The chemical problem at this site was how to cover exposed leucine and isoleucine side chains while also satisfying the backbone groups and charged residues around them. The target was a DUF3846 domain-containing protein from Mucilaginibacter sp. JRF, and the binder was a nanobody. All structures and binding outcomes here were computed, not measured.

Target: MHLPKVITGILIDSTKKEINVIQVENTLRAICPLLDCKKIIELKLDGNTLCLDEQGLLDQSLDKKHFRFFEIQFKGNGLVLGKIKNGEFTNVSKSVAWVSERVTFL

Starting nanobody: QVQLVESGGGLVQAGDSLRLSCAASGRTDGIYAMGWFRQAPGKERERVASIFWIFGQIDYADSVKGRFTISRDNAKRTLYLQMNTLKPEDTAVYYCAAVDRDGKVYWGQGTQVTVSS

The predicted pose of the binder on its target:
């Protein structure tokens, strides 16, 4: 029996305006609720991956709180995970401090 | 401030190729990503292919991988979608989209692609 792998990520919570280390099962079923979304988009981020609500990028009318990261405004929450290897996410390699220094909540 | 105009759609047979173009005009300097989306009747709009050049990243939907190629001519401010080996299920209105750094989204009017069997 294979147990689901749990990976370490950094959650950018726009509603609470918090940035925290989290543990999450390495599945879209577990990740999507953290982003309050049906489908994620994965952006390459300096050896890591920024996961976002795909609808949040595309829907001008979406009523969610925002954050700015690398001079780009994003809607909703963000989840920073590690580099994708063999189709799977890996543990984040960045620290909470690194992320916090680069995020502004809006 | 940004206008997107698609062209290149049409009626073709299964197995044919088409190349869609999306000309961008206006204040495009804040745009960091562009993509192609499609919507078939009675279905939700879905992402087909996208370029996020600030992240050095190109993505494709599984259903089009190996058949479609997205590209951009920065000098002409034009996004392309080369669609090879077209199938009837590729029939849809194809939309170009762009996103700027302030989260503003721009959509084109769409171009119809119809693939008959």
């Amino acid at each position: 029996m294979h147990l689901p792998k749990v990976i370490t990520g950094i959650l950018i919570d726009s509603t609470k305006k918090e940035i925290n280390v989290i543990q999450v099962e390495n599945t879209l079923r577990a990740i999507c609720p953290l982003l309050d979304c049906k489908k994620i988009i994965e952006l390459k981020l300096d050896g890591n991956t920024l996961c976002l609500d795909e609808q949040g990028l595309l829907d001008q009318s979406l009523d969610k709180k925002h954050f700015r990261f690398f001079e780009i405004q994003f809607k909703g929450n963000g989840l920073v995970l590690g580099k994708i290897k063999n189709g799977e996410f890996t543990n984040v390699s960045k620290s909470v401090a690194w992320v916090s220094e680069r995020v502004t909540f809006l | 401030q940004v206008q997107l105009v698609e062209s290149g759609g049409g009626l073709v047979q299964a197995g044919d190729s088409l190349r869609l173009s999306c000309a961008a005009s206006g204040r495009t300097d804040g745009i960091y990503a562009m993509g192609w989306f499609r919507q078939a009747p009675g279905k939700e709009r879905e992402r087909v292919a996208s370029i996020f050049w600030i992240f050095g990243q190109i993505d494709y939907a599984d259903s089009v991988k190996g058949r479609f190629t997205i590209s951009r001519d920065n000098a002409k401010r034009t996004l392309y979608l080369q669609m090879n080996t077209l199938k009837p299920e590729d029939t849809a209105v194809y939309y170009c989209a762009a996103v700027d750094r302030d989260g503003k989204v721009y959509w084109g009017q769409g171009t119809q692609v119809t693939v008959s069997s």

Numbering runs sequentially along each chain, without an antibody scheme. Each step changed the parent, meaning the best design up to that point.

## Step 1: V105T

V105, in the binder's CDR3, lay against target L58 and hydrogen-bonded to Q60 through its backbone. Following V105T, predicted binding was enhanced, and the change was kept. Threonine preserved both contacts and added a hydrogen bond to the target's L57 backbone, probably because it offers a hydroxyl within a valine-like shape. The salt bridge from binder D102 to target R68 disappeared.

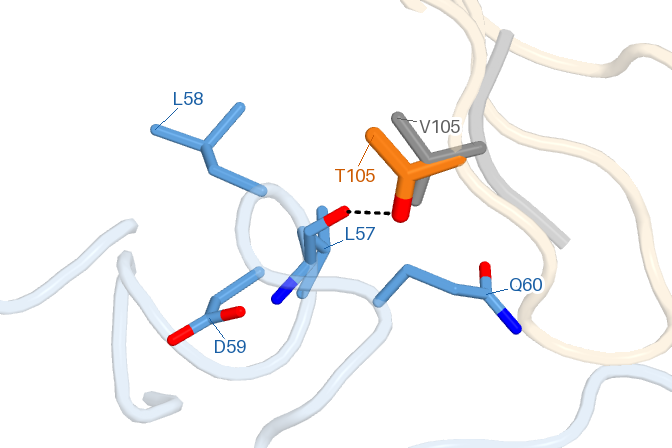
V105T beside target L57, L58, D59 and Q60, with the old side chain gray, the new one orange and target residues blue. The close-ups each come from a single predicted structure, whose polar contacts are dashed; a bond that most other predictions lack is treated as absent in the text.

## Step 2: D102S

D102 in CDR3 now only grazed target R68 and Q73. D102S was likely on par with the parent and was not kept. Serine just brushed Q73, suggesting that the carboxylate had contributed little.

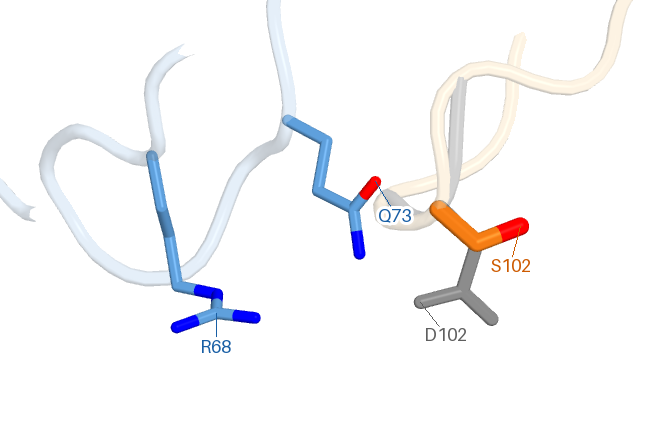
D102S with target R68 and Q73.

## Step 3: Q57H, R101H, K104T

Q57 in CDR2 hydrogen-bonded to the target backbone at E42 and K44. In CDR3, R101 rested on target I72 and paired backbones with Q73, while K104 skimmed Q60. The three changes were predicted to reduce affinity sharply. No reliable binding geometry emerged, so the contacts could not identify a cause.

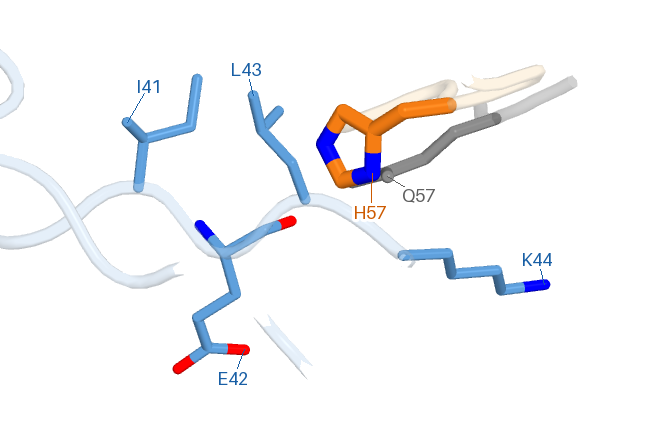
Q57H with target I41, E42, L43 and K44.

## Step 4: G103S

G103 in CDR3 made only slight contact with target Q60, Q73 and K75. In terms of binding, G103S presumably made the binder superior, and this became the parent. Serine settled against Q73 and K75, and the D102 salt bridge to target R68 returned. A small side chain may have filled spare room while steadying the loop.

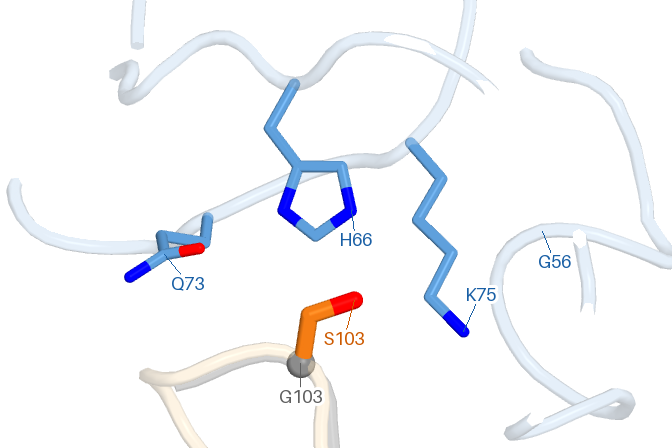
G103S with target G56, H66, Q73 and K75.

## Step 5: F52L, D102N, S103K

F52 in CDR2 covered target I41, L43 and L57, D102 paired with target R68, and S103 met Q73 and K75. The predicted verdict was much worse binding. The complex could not be modelled with confidence. Losing the aromatic ring or placing lysine beside target K75 could each have hurt.

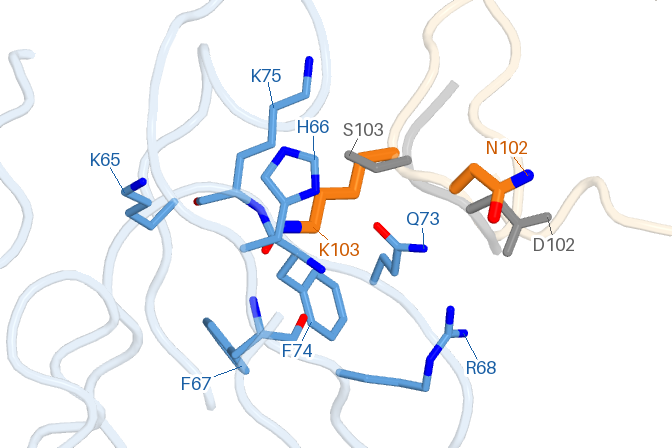
S103K and D102N, laid onto the earlier design's pose, with target K65, H66, F67, R68, Q73, F74 and K75.

## Step 6: Q57S

Binder Q57 lay along target K44 and bonded to the backbone of both E42 and K44. Placed in the parent, Q57S shifted predicted binding very unfavorably. Serine touched L43 and kept the K44 bond, but was apparently too short to bridge to E42 as well. Farther away, binder T105 and W107 lost hydrogen bonds to target Q60 and L58, respectively.

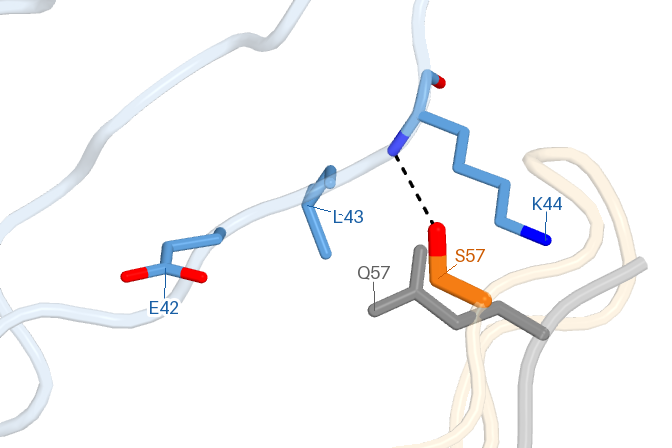
Q57S with target E42, L43 and K44.

## Step 7: F52M

The ring of binder F52 spanned target I41, L43 and L57. Following F52M, modelled binding was greatly reduced. Methionine reached I41 and L43 but not L57, and the salt bridge from framework R47 to target E54 was lost. A flexible chain probably supported this patch less well than a rigid ring.

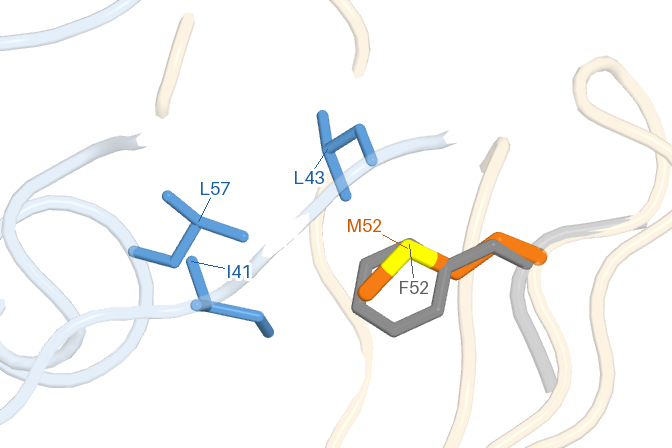
F52M with target I41, L43 and L57.

## Step 8: K104Q

Binder K104 had only a glancing contact with target Q60. K104Q was expected to bind about as well as the parent, which stayed. Glutamine hydrogen-bonded to Q60, but an exposed bond like this may merely replace one with water.

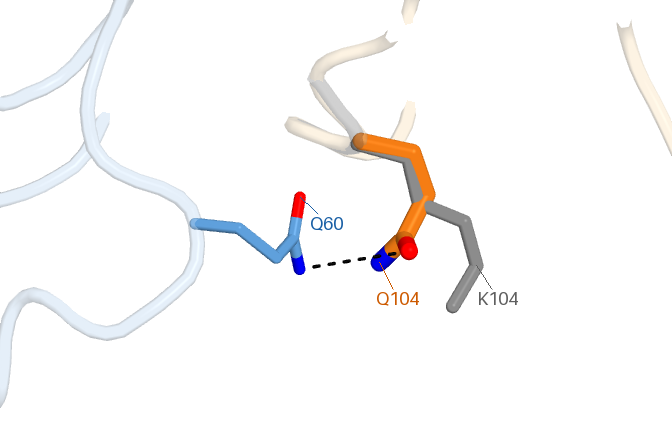
K104Q with target Q60.

## Step 9: D102N

Binder D102 formed a salt bridge with target R68 in this parent. D102N was predicted to preserve affinity and was not adopted. Asparagine only brushed R68 and Q73. Since it removed the charge at nearly constant size, the salt bridge seemed dispensable.

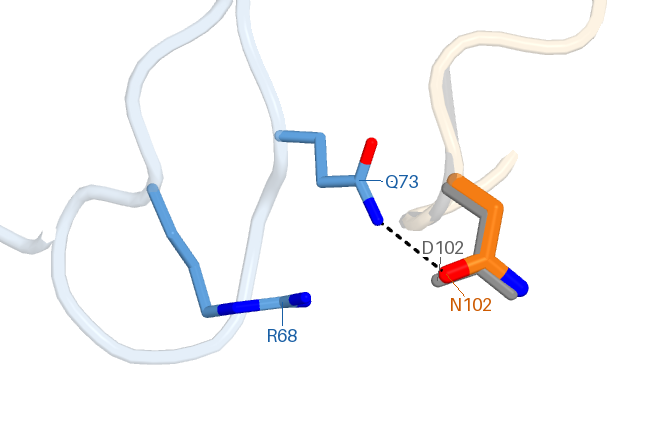
D102N with target R68 and Q73.

## Step 10: S103Y

Binder S103 sat against target Q73 and K75. S103Y presumably made the binder far inferior to the parent. Tyrosine kept both contacts and reached target H66, but framework W107 lost its bond to the target's L58 backbone. The bulky ring may have nudged the binder out of its best seating.

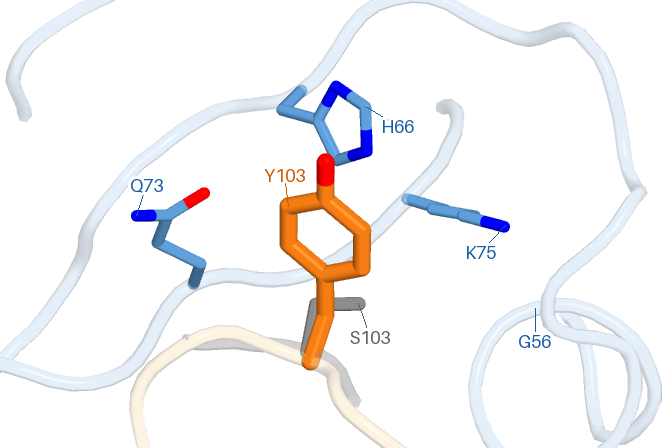
S103Y with target G56, H66, Q73 and K75.

## Step 11: Y32R, D102G, K104G

Y32 in CDR1 leaned on target I72, D102 paired with R68, and K104 grazed Q60. The computed verdict was a large loss of binding. R32 retained I72 and formed a salt bridge with target E71, but the binder shifted. Its F55 left target I72, and its R101 lost the backbone pairing with Q73. Either a charge beside the hydrophobic patch or two loop-loosening glycines could have been responsible.

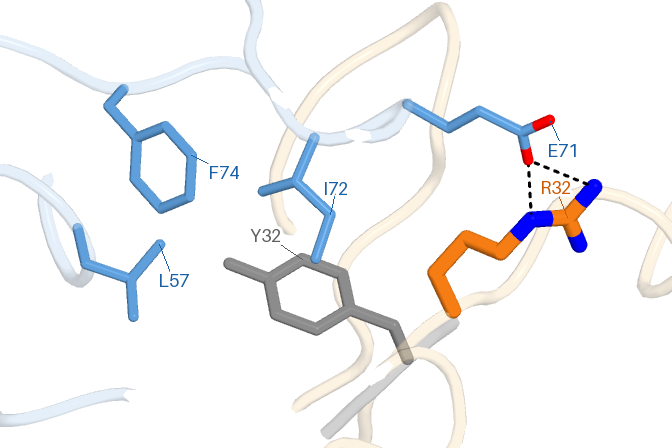
Y32R with target L57, E71, I72 and F74.

## Step 12: K104S

Binder K104 still sat at the rim, just within reach of target Q60. K104S left predicted binding where it was, and the parent stood. Serine made similarly slight contact, so neither length nor positive charge appeared necessary.

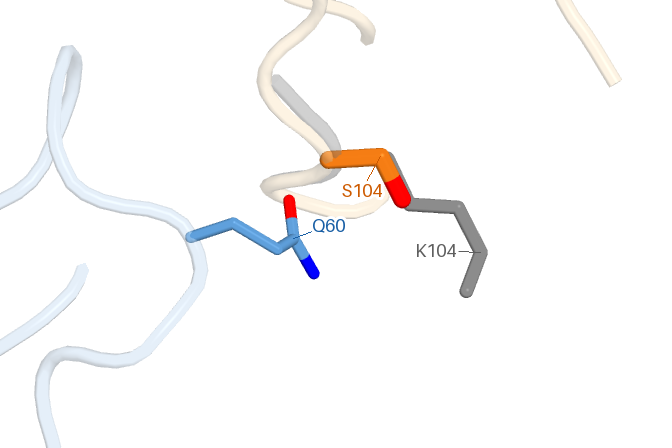
K104S with target Q60.

## Step 13: Y32L

The ring of binder Y32 rested on target I72. Following Y32L, predicted binding fell steeply. No dependable pose remained to explain the loss, but this single change suggested that hydrophobicity alone could not replace tyrosine.

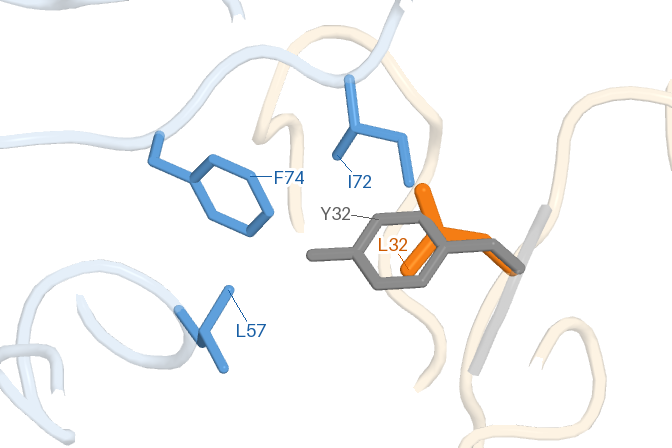
Y32L with target L57, I72 and F74.

## Step 14: Y32W, D102L, K104N

Again, binder Y32 touched target I72, D102 paired with R68, and K104 skimmed Q60. This combination was likely a better binder than the parent, and all three changes were carried forward. W32 spread across target L43, L57, I72 and F74, while binder F52 gave up L57. L102 and N104 made only marginal contacts. The broad indole was a plausible source of the gain, although it was never tested alone.

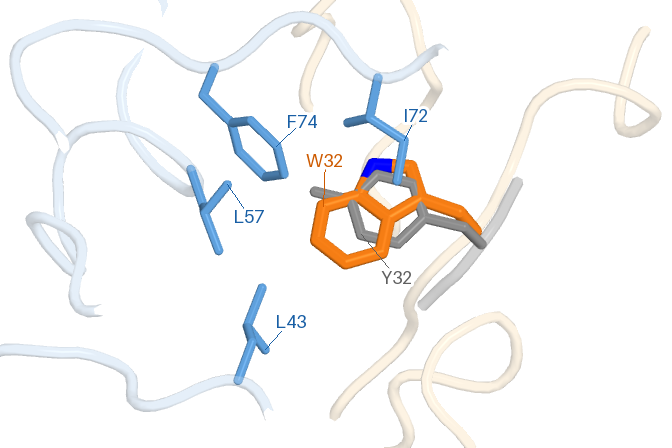
Y32W with target L43, L57, I72 and F74.

## Step 15: L102V

Binder L102 hardly reached target Q73. L102V was predicted to maintain affinity, so leucine stayed. Valine sat more snugly against Q73, but that contact was probably too peripheral to matter.

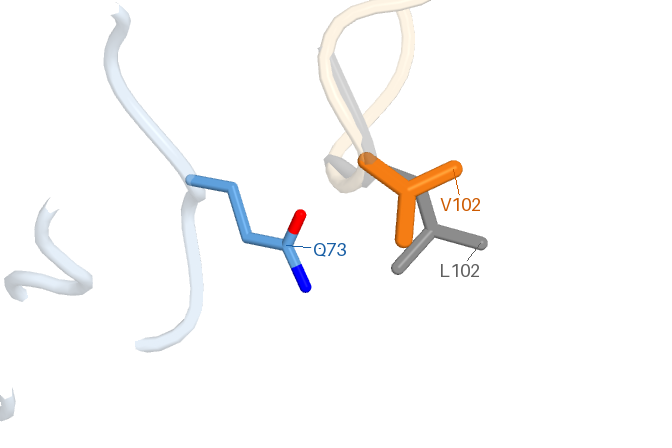
L102V with target Q73.

## Step 16: F52Y, N104D, T105S

Binder F52 covered target I41 and L43, and N104 brushed Q60. T105 lay against L58 and Q60 and hydrogen-bonded to L57 and Q60. Together, the changes presumably made the binder inferior. Y52 kept the same partners and D104 gained a salt bridge with target K65, while S105 bonded to the L58 and D59 backbones instead. Losing threonine's methyl or burying tyrosine's hydroxyl may have outweighed the new charge pair.

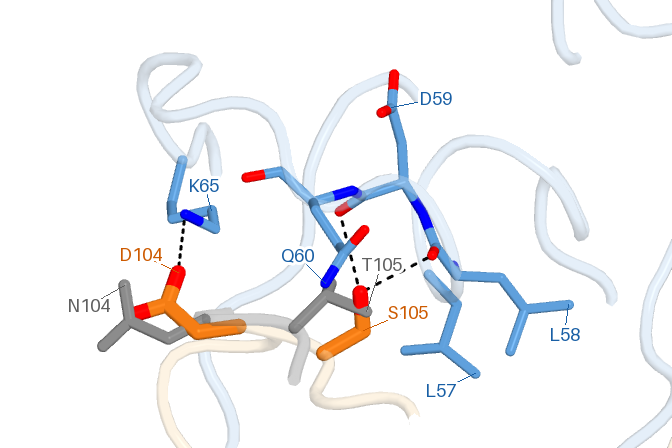
T105S and N104D with target L57, L58, D59, Q60 and K65.

## Step 17: R101Q, L102V, S103H

Binder R101 rested on target I72 and paired backbones with Q73, L102 grazed Q73, and S103 met Q73 and K75. The predicted verdict was worse binding. Q101 kept the pairing and bonded to the target's E71 backbone but left I72, while H103 added hydrogen bonds to H66 and Q73. As L102V alone had been neutral, the lost I72 contact or the bulk at 103 seemed the likelier cause.

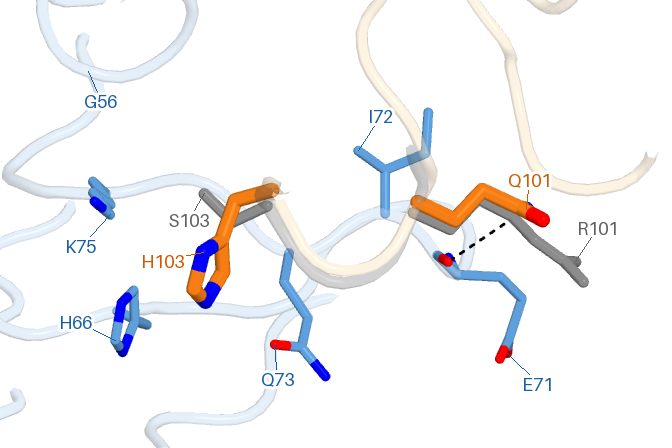
S103H and R101Q with target G56, H66, E71, I72, Q73 and K75.

## Step 18: F52I, I54F, T105M

In CDR2, F52 covered target I41 and L43, and I54 touched I72. Binder T105 held the target's L57 to Q60 stretch. These changes shifted modelled binding very unfavorably. F54 added target F70, but I52 scarcely reached L43, and M105 kept L58 without either hydrogen bond. The R47 salt bridge to target E54 also vanished. Several anchors apparently weakened at once.

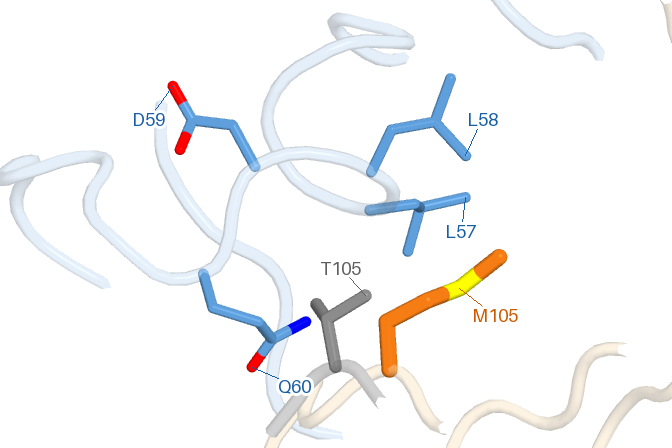
T105M with target L57, L58, D59 and Q60.

## Step 19: F55H, S103I, T105I

F55 in CDR2 lay across target L43 and I72, S103 met Q73 and K75, and T105 bonded to L57 and Q60. Following these changes, predicted binding was drastically reduced. No trustworthy pose was found, leaving a more polar ring at 55, crowding at 103 and the missing hydroxyl at 105 all possible causes.

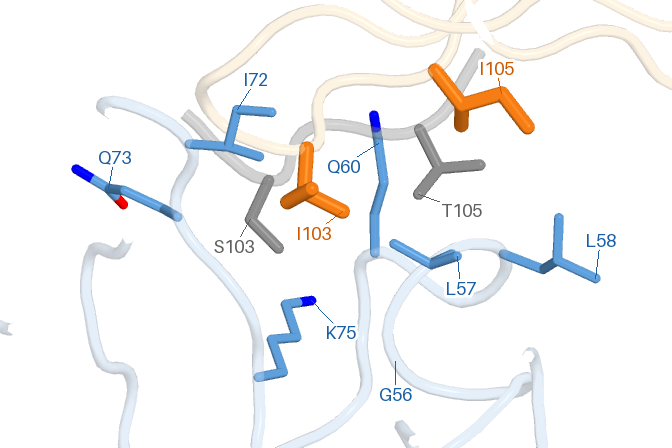
S103I and T105I with target G56, L57, L58, Q60, I72, Q73 and K75.

## What the target wants

The best design came from step 14 and carried Y32W, D102L, G103S, K104N and V105T. It was predicted to bind far better than the start, with a confidently modelled interface.

Final nanobody: QVQLVESGGGLVQAGDSLRLSCAASGRTDGIWAMGWFRQAPGKERERVASIFWIFGQIDYADSVKGRFTISRDNAKRTLYLQMNTLKPEDTAVYYCAAVDRLSNTYWGQGTQVTVSS

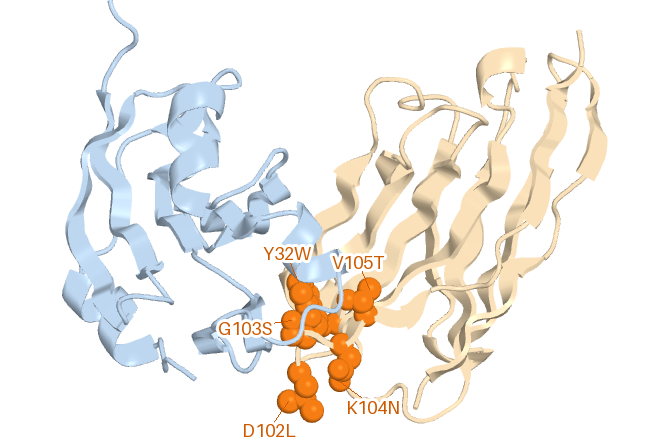
The whole final complex, with the target pale blue, the binder pale orange and side chains that differ from the start as orange spheres.

The predictions favored broad aromatic cover over target I41, L43, L57, I72 and F74, supplied by binder W32, F52 and F55 with help from I54. Framework F37 and W107 covered target L58, and R47 paired with target E54, though none of these three was varied.

Around that core, they favored polar groups that fit the target's backbone: glutamine at binder 57 for E42 and K44, threonine at 105 for L57, and the main chain of R101 for Q73. A small serine suited 103, while 102 and 104 tolerated several side chains.

The predictions argued against non-aromatic residues at 32 or 52, a shortened side chain at 57 and bulk at 103. Extra salt bridges or hydrogen bonds at the rim brought no evident benefit, and did not rescue designs that disturbed the core.